# Side-chain swaps in a minibinder against a bacterial cupin

The target is a bacterial cupin, a protein built around a β-barrel. The site comprises a set of strands and an adjoining loop, and the binder, a helical protein of 66 residues, meets it mainly through its second and third helices and its tail. All structures and binding effects described here are computed, not measured.

Target sequence: MSKPIININELKFSEFGKGDKFKAGRADVSSGIGAKKLGYAVVRLQPGKRAWPYHSHYVAEEMFYVLEGKGTLRHADKEYPIQAGDFICSPADPDQPHQIINTSDKELSYIALSTVEHTDVFLYPDSDKYGVWHGKTRDPGDPGSFLVFARKDTAVDYWDGEAEE

Starting binder: GVEELFKQLEEMLSSGDFDDFEARLIIFELKRRVPGNEKNQKIYDKLLKIYRKIMKELGKNEVIIY

In silico complex, binder last:
Amino acid sequence: MSKPIININELKFSEFGKGDKFKAGRADVSSGIGAKKLGYAVVRLQPGKRAWPYHSHYVAEEMFYVLEGKGTLRHADKEYPIQAGDFICSPADPDQPHQIINTSDKELSYIALSTVEHTDVFLYPDSDKYGVWHGKTRDPGDPGSFLVFARKDTAVDYWDGEAEE
Amino acid sequence: GVEELFKQLEEMLSSGDFDDFEARLIIFELKRRVPGNEKNQKIYDKLLKIYRKIMKELGKNEVIIY
């Protein structure tokens, strides 16, 4: 059993991203110190960047806490300035998408926290797509687990392919 | 295609400090594309075994999906 403590100065950050807008450093905290129902990490954004697409959750609730710097929170089609010391809530509500963007000229760092869910549905308004997640464990290789993203305009009728032709 | 995804995953796993969110995206994509080809299945199984070993060594249990 690992020690239930880690100092932020001990964290090891990994970079991730795609394209011009998405780039972030992330240090996973919760999984290394024994968390069960809460997942949390520290995120670092350079100027102009965001970590993830604008999205909402049907099941997971998220919290963010700004450690250092300034930026912009997109939330439910509004924009709010944010700064160090701000607590941010993203409840499980498809109509409350969120995204943190570093709109400043210095590094922005924050804590990202989510409830750990074995099933969820995500909406991505900027790209008109949704995602479906299911997994009894975190292991993507487990039978029956899956994660898929699809455009909303690919929806089919419930009976398509089931009745006659 | 599949070959490019294998290359990306292999490079990530060999680095030792890969981004587990990106690795999971690739693994789920491969999971959909690999069935029906024995060569691809063997490569996938090998890489998945390496991924599982690394995640166990790092003590990672949960990943937030965004």
């Amino acid at each position: 059993m690992s020690k239930p403590i880690i100092n932020i100065n001990e964290l090891k950050f990994s970079e991730f991203g795609k394209g011009d807008k998405f780039k972030a450093g992330r240090a996973d905290v919760s999984s290394g110190i024994g968390a069960k129902k809460l997942g949390y990490a520290v995120v670092r954004l350079q100027p102009g960047k965001r970590a993830w697409p604008y999205h909402s959750h049907y099941v997971a609730e998220e919290m963010f806490y700004v450690l250092e710097g300034k930026g912009t929170l997109r939330h439910a089609d509004k924009e709010y300035p944010i700064q160090a010391g701000d607590f941010i809530c993203s409840p499980a509500d498809p109509d409350q998408p969120h995204q943190i963007i570093n709109t400043s000229d210095k590094e922005l760092s924050y804590i990202a926290l989510s409830t750990v869910e074995h099933t969820d549905v995500f909406l991505y308004p900027d790209s008109d797509k949704y995602g479906v997640w299911h997994g009894k464990t975190r292991d993507p290789g487990d039978p029956g687990s899956f994660l898929v993203f699809a455009r909303k305009d690919t929806a089919v009728d419930y009976w398509d392919g089931e009745a006659e032709e | 295609g599949v070959e490019e995804l294998f290359k990306q995953l292999e490079e990530m796993l060999s680095s030792g400090d890969f981004d587990d969110f990106e690795a999971r995206l690739i693994i789920f994509e491969l999971k959909r594309r690999v069935p029906g080809n024995e060569k691809n299945q063997k490569i996938y199984d090998k890489l998945l075994k390496i991924y599982r070993k690394i995640m166990k060594e790092l003590g990672k249990n949960e990943v937030i999906i965004y």

Each design is compared with the parent, the best binder up to that point. Swaps always refer to binder residues.

## 1. Phe18Tyr and Lys60Arg

Both positions lie in loops, where Phe18 grazes target Ser14 and Lys60 brushes target Asp28, Ser31 and Arg138. The design ranks about level with the parent, which is retained. Tyr18 still grazes Ser14, and Arg60 brushes only Ser31. Conservative changes at such marginal contacts probably matter little.

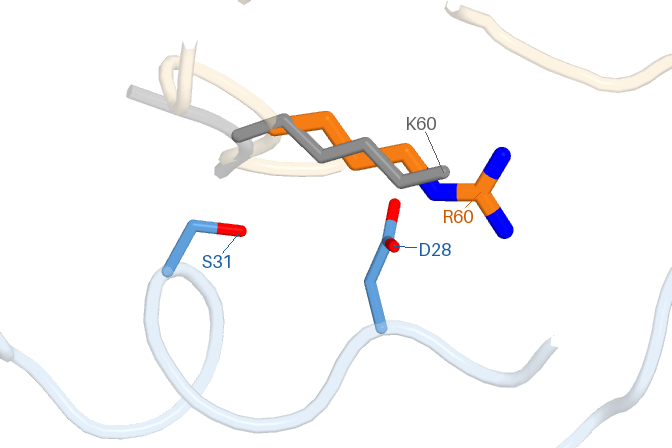
Lys60Arg beside target Asp28 and Ser31, with the old side chain in gray, the new one in orange and target residues in blue. Throughout, dashed lines are the polar contacts of just the one model drawn; some don't hold up in repeat predictions, and the text doesn't count them.

## 2. Asp19Asn and Arg52Leu

Loop residue Asp19 rests on target Phe16 and forms a salt bridge with Arg26. In helix 3, Arg52 pairs with target Asp139 and hydrogen-bonds to the Gly141 backbone. Predicted affinity is lower, and the parent stays. The complex cannot be modelled reliably, but neither replacement has the charge needed for a salt bridge, a plausible cause.

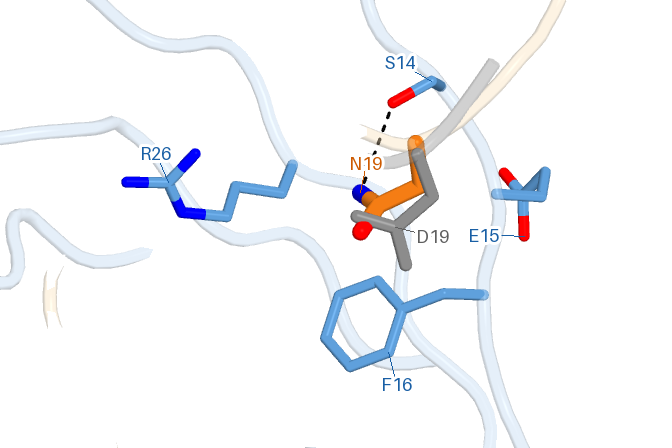
Asp19Asn with target Ser14, Glu15, Phe16 and Arg26.

## 3. Ile27Leu and Lys31Ile

In helix 2, Ile27 lies against target Pro140, while Lys31 hydrogen-bonds to the backbone of Pro140, Asp142 and Ser145 and to the Ser145 side chain. The design is predicted to bind far worse and is dropped. No dependable pose emerges. Losing the lysine's amino group seems the larger change, although Leu27 may contribute.

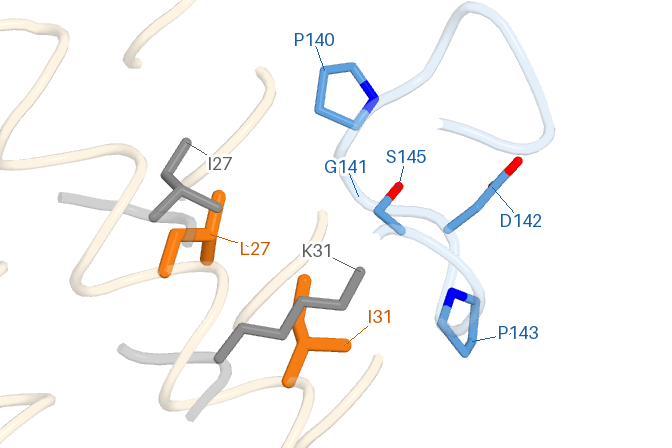
Lys31Ile and Ile27Leu with the target loop from Pro140 to Ser145.

## 4. Leu58Lys and Asn61Gly

Leu58, in helix 3, has no lasting target contact, and Asn61, in the tail, skims target Ser31 and Arg138. This design ranks better and becomes the parent. Contacts at both positions are unchanged, though binder Asp17 gains a hydrogen bond to target Ser14. Glycine may help the tail turn, but the contacts offer no clear explanation.

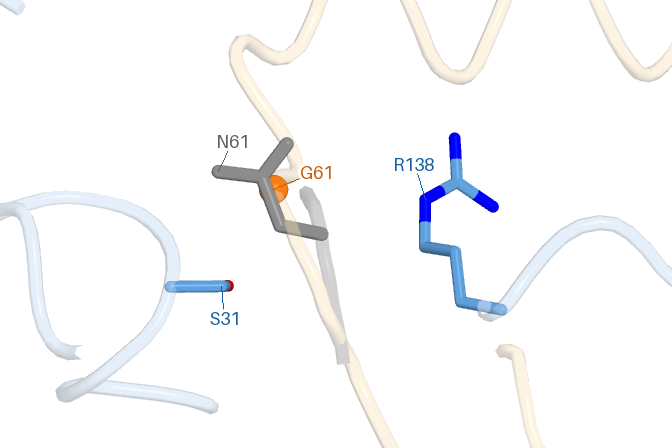
Asn61Gly near target Ser31 and Arg138.

## 5. Arg32Val and Leu48Met

Arg32, in helix 2, lightly touches target Leu147 and Val148, and Leu48, in helix 3, sits against target Gly141. The pair is predicted to be harmful and is not kept. Val32 makes no lasting contact, and Met48 only grazes Asp139 and Gly141. Either loss could loosen the hold on this region.

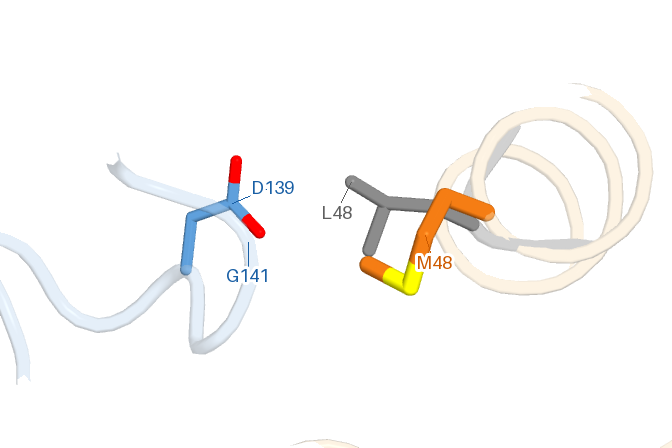
Leu48Met with target Asp139 and Gly141.

## 6. Phe28Leu and Leu48Met

Phe28, in helix 2, nestles among target Trp133, Pro140, Ser145, Phe146 and Leu147, while Leu48 covers Gly141. The design is inferior by the score, so the parent stands. Leu28 no longer packs against Trp133 or Phe146, suggesting that it underfills the pocket. Met48 again makes only glancing contact and may share responsibility.

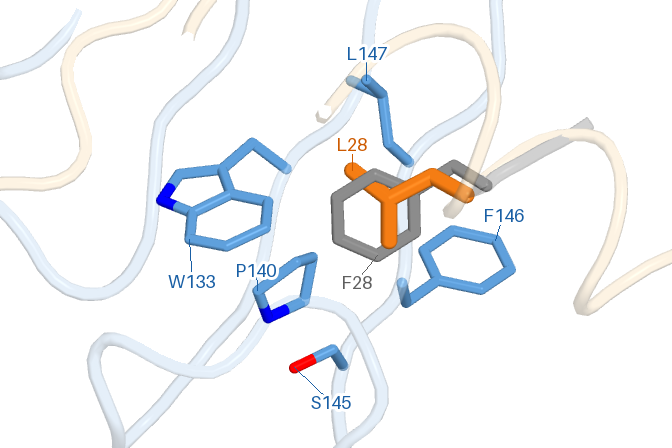
Phe28Leu among target Trp133, Pro140, Ser145, Phe146 and Leu147.

## 7. Lys31Glu and Arg32Asn

Lys31 bonds to the backbone of the target's Pro140 loop, and Arg32 brushes target Leu147 and Val148. Predicted affinity is much lower, and both swaps are discarded. Asn32 keeps the light contacts, but Glu31 bonds only to the Gly141 backbone, and binder Arg52 loses its salt bridge. A carboxylate cannot donate hydrogen bonds to backbone carbonyls as lysine does, which probably explains much of the decline.

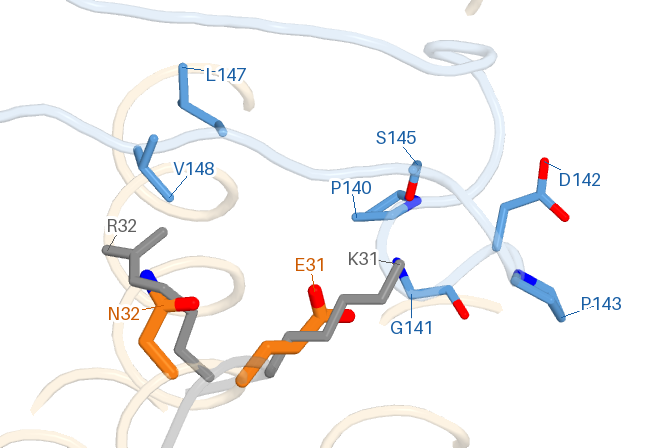
Lys31Glu and Arg32Asn with target residues from Pro140 to Val148.

## 8. Phe18Tyr and Phe28Arg

Phe18 has only slight contact with target Ser14, whereas Phe28 fills the pocket between target Trp133 and Leu147. The design ranks far worse and is set aside. Its placement on the target is uncertain. Since Tyr18 appears tolerated in design 1, the likelier cause is arginine's charge in a largely nonpolar pocket.

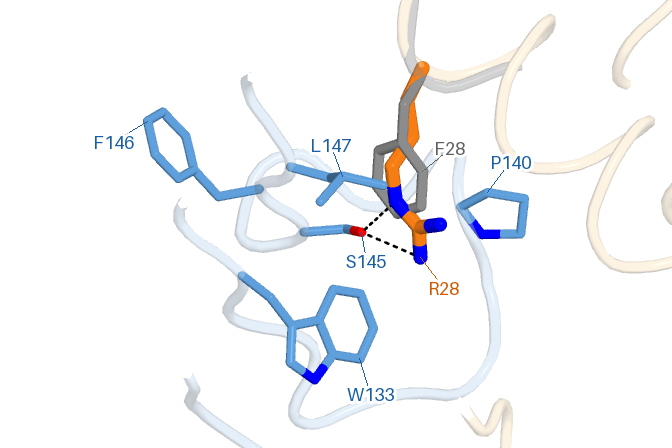
Phe28Arg with target Trp133, Pro140, Ser145, Phe146 and Leu147.

## 9. Arg24Trp, Lys60Leu and Val63Ile

Arg24, in helix 2, hydrogen-bonds to the backbone of target Arg138, and tail residues Lys60 and Val63 both lean on that arginine. The design is predicted to bind better and becomes the parent. Trp24 keeps the backbone bond and adds packing on target Pro140 and Leu147, while Leu60 and Ile63 make little or no contact. Binder Asp20 takes over from Asp19 in pairing with target Arg26, and binder Glu22 pairs with target Lys18. Added nonpolar contact and less positive charge near Arg138 may both help, but no swap is isolated.

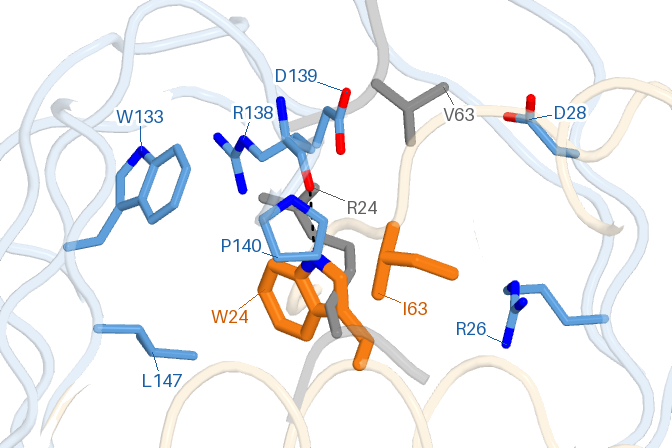
Arg24Trp and Val63Ile with target residues including Arg26, Arg138, Pro140 and Leu147.

## 10. Ile65Leu and Tyr66Phe

At the tail's end, Ile65 contacts target His55 and Phe122. Tyr66 lies among target Gly39 to Ala41, Trp52 and Ala112 to Ser114, with its hydroxyl bonded to the Tyr40 backbone. These swaps are predicted to be very harmful, and the parent remains. Leu65 loses His55, and Phe66 loses both the hydroxyl bond and the packing from Gly39 to Ala41. The hydroxyl may be what seats the ring, though the shape of residue 65 could also matter.

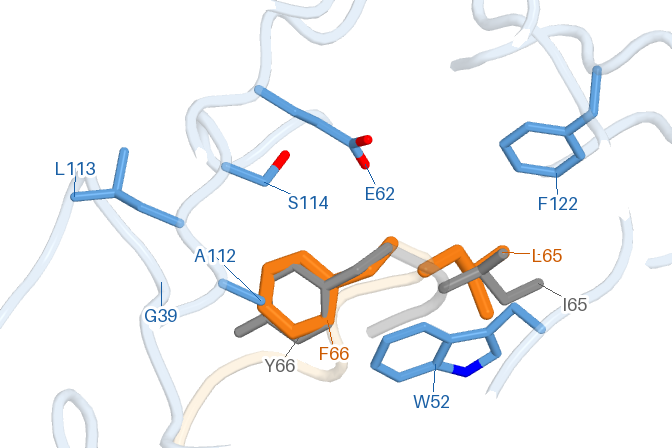
Tyr66Phe and Ile65Leu with target residues including Gly39, Trp52, Ser114 and Phe122.

## 11. Phe28Tyr and Ile64Val

Phe28 occupies the pocket beside target Trp133, and tail residue Ile64 rests on target Gly39. By the score, the design is far inferior and is not adopted. Tyr28 keeps the packing and adds hydrogen bonds to target Trp133 and Ser145, while Val64 only skims Gly39, Ser114 and Arg138. The new bonds may not repay the cost of burying a hydroxyl, or the smaller valine may weaken the tail's fit.

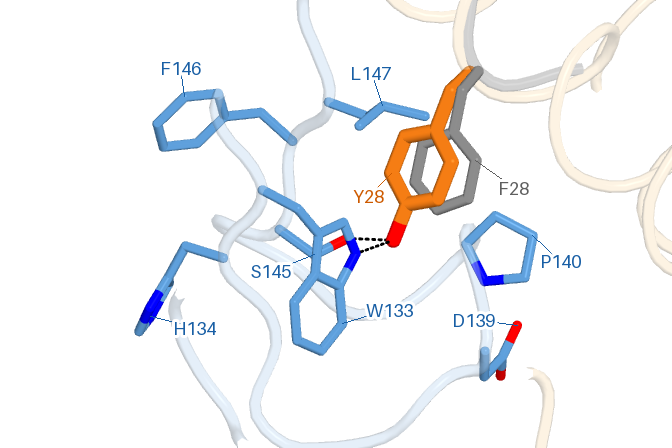
Phe28Tyr with target residues including Trp133, Pro140 and Ser145.

## 12. Lys31Ala and Arg52Lys

Lys31 bonds to target Pro140, Asp142 and Ser145, while Arg52 pairs with target Asp139 and lies against Gly141. The design is predicted to bind much worse, leaving the parent in place. Lys52 loses Gly141 but preserves the salt bridge, whereas Ala31 has no lasting contact. The missing hydrogen bonds at position 31 are therefore the likelier cause.

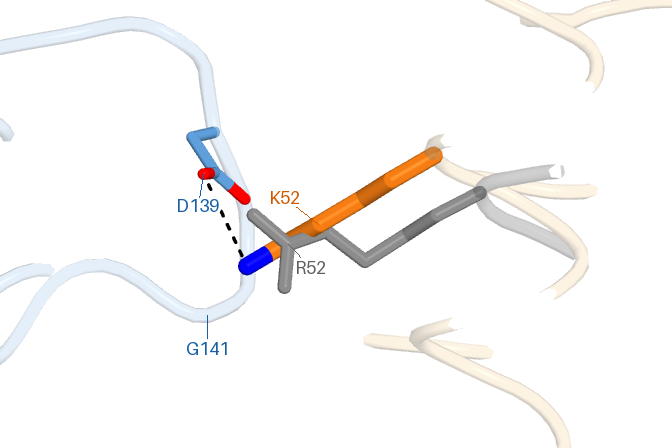
Arg52Lys with target Asp139 and Gly141.

## 13. Glu22Gln, Leu25Ile and Lys31Phe

Along helix 2, Glu22 pairs with target Lys18, Leu25 contacts target Phe149, and Lys31 holds the Pro140 loop. Predicted affinity falls steeply, and none of the swaps is kept. Gln22 trades its salt bridge for contacts with target Phe16 and Gly17, and Ile25 packs less closely. Phe31 lies against Pro140 and Gly141, but such packing apparently cannot replace hydrogen bonds, although the other swaps cloud the comparison.

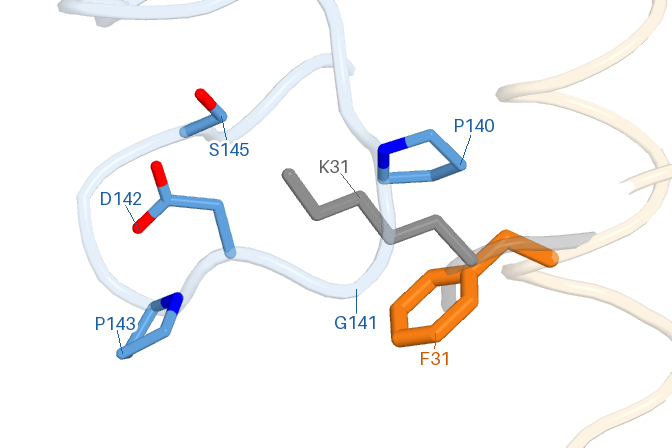
Lys31Phe with target Pro140 to Pro143 and Ser145.

## 14. Gly61Gln, Glu62Asp and Ile64Tyr

In the tail, the Gly61 backbone bonds to target Asp28, Glu62 leans on target Arg138, and Ile64 covers target Gly39. Predicted affinity is essentially unchanged, so the parent is kept. Gln61 loses the backbone bond, while Asp62 adds contact with target Ser31 and Tyr64 reaches Val116 and Arg138. Gains and losses may cancel, or this stretch may simply be tolerant.

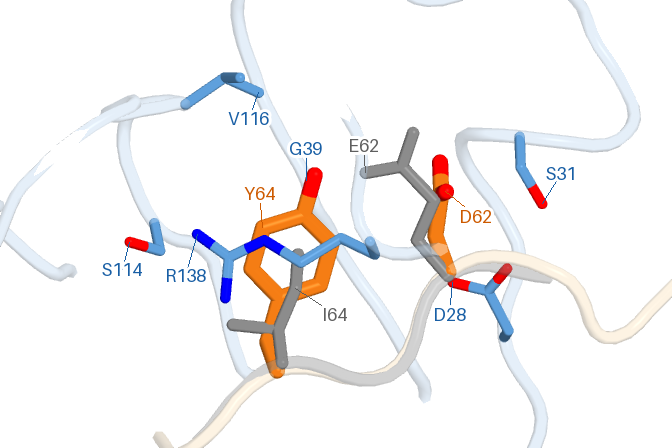
Glu62Asp and Ile64Tyr with target residues including Ser31, Gly39, Val116 and Arg138.

## 15. Lys31Tyr and Tyr51Leu

Lys31 hydrogen-bonds to the target's Pro140 loop, and Tyr51, in helix 3, lies against Pro140 itself. The design ranks far below the parent and is dropped. Its binding mode is unresolved. Tyrosine probably cannot reproduce lysine's bonding pattern, and Leu51 also removes a ring from beside the proline.

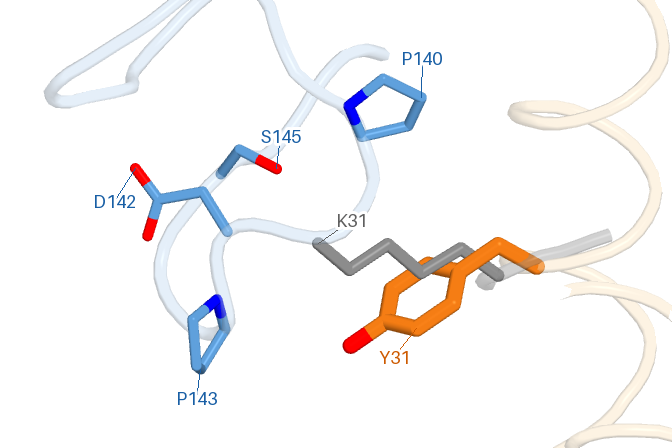
Lys31Tyr laid onto the parent's pose, with target Pro140, Asp142, Pro143 and Ser145.

## 16. Met12Val and Ile64Arg

Met12, in helix 1, makes no stable target contact, and Ile64 rests on target Gly39. The design is superior by the score and replaces the parent. Val12 also stays clear of the target. Arg64 keeps Gly39 and packs against target Arg138 despite their like charges, while binder Ile65 gains target Phe149. A better-seated tail is possible, but Tyr64 makes similar contacts in design 14 without a net gain, so the cause is uncertain.

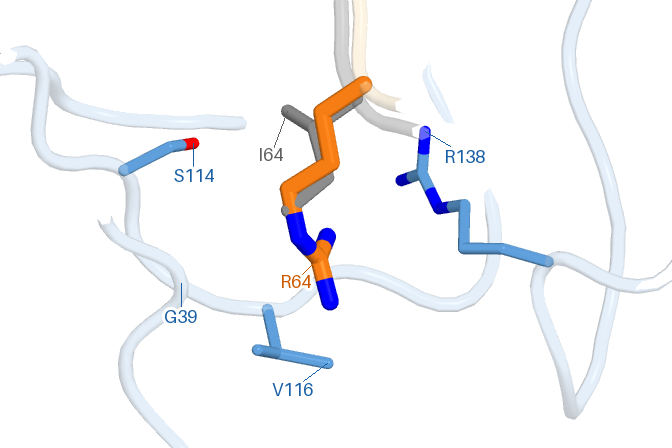
Ile64Arg with target Gly39, Ser114, Val116 and Arg138.

## What the predictions favor

Design 16 is the best overall and is predicted to bind far better than the start, with a confidently modelled interface. It carries Met12Val, Arg24Trp, Leu58Lys, Lys60Leu, Asn61Gly, Val63Ile and Ile64Arg.

Final binder: GVEELFKQLEEVLSSGDFDDFEAWLIIFELKRRVPGNEKNQKIYDKLLKIYRKIMKEKGLGEIRIY

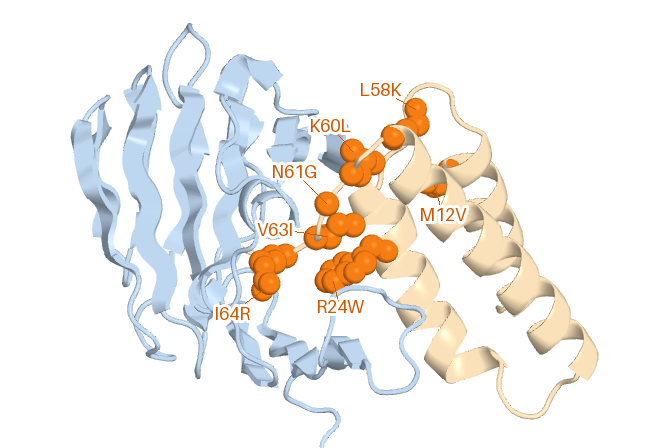
The final complex, with the target in pale blue, the binder in pale orange and side chains that differ from the start as orange spheres.

Because swaps come in groups, preferences at single positions are inferences. The most consistent is for lysine at binder position 31, donating hydrogen bonds to the target's Pro140 loop. Every design with an aliphatic, aromatic or acidic replacement ranks far worse. Beside it, the predictions favor phenylalanine at 28 over smaller, charged or hydroxyl-bearing side chains, and tryptophan at 24 against target Pro140 and Leu147. Binder Ile27, Leu48 and Tyr51 complete the packing around that loop.

In the tail, the models favor Ile65 followed by Tyr66, whose hydroxyl bonds to the backbone of target Gly39 and Tyr40. Positions 60 to 64 appear more accommodating. Complementary charges also seem worth keeping, with a base at binder position 52 facing target Asp139 and acids at 19, 20 and 22 near target Arg26 and Lys18. Above all, the predictions argue against disturbing binder Lys31, Phe28 or the Ile65–Tyr66 pair, even with swaps that look conservative.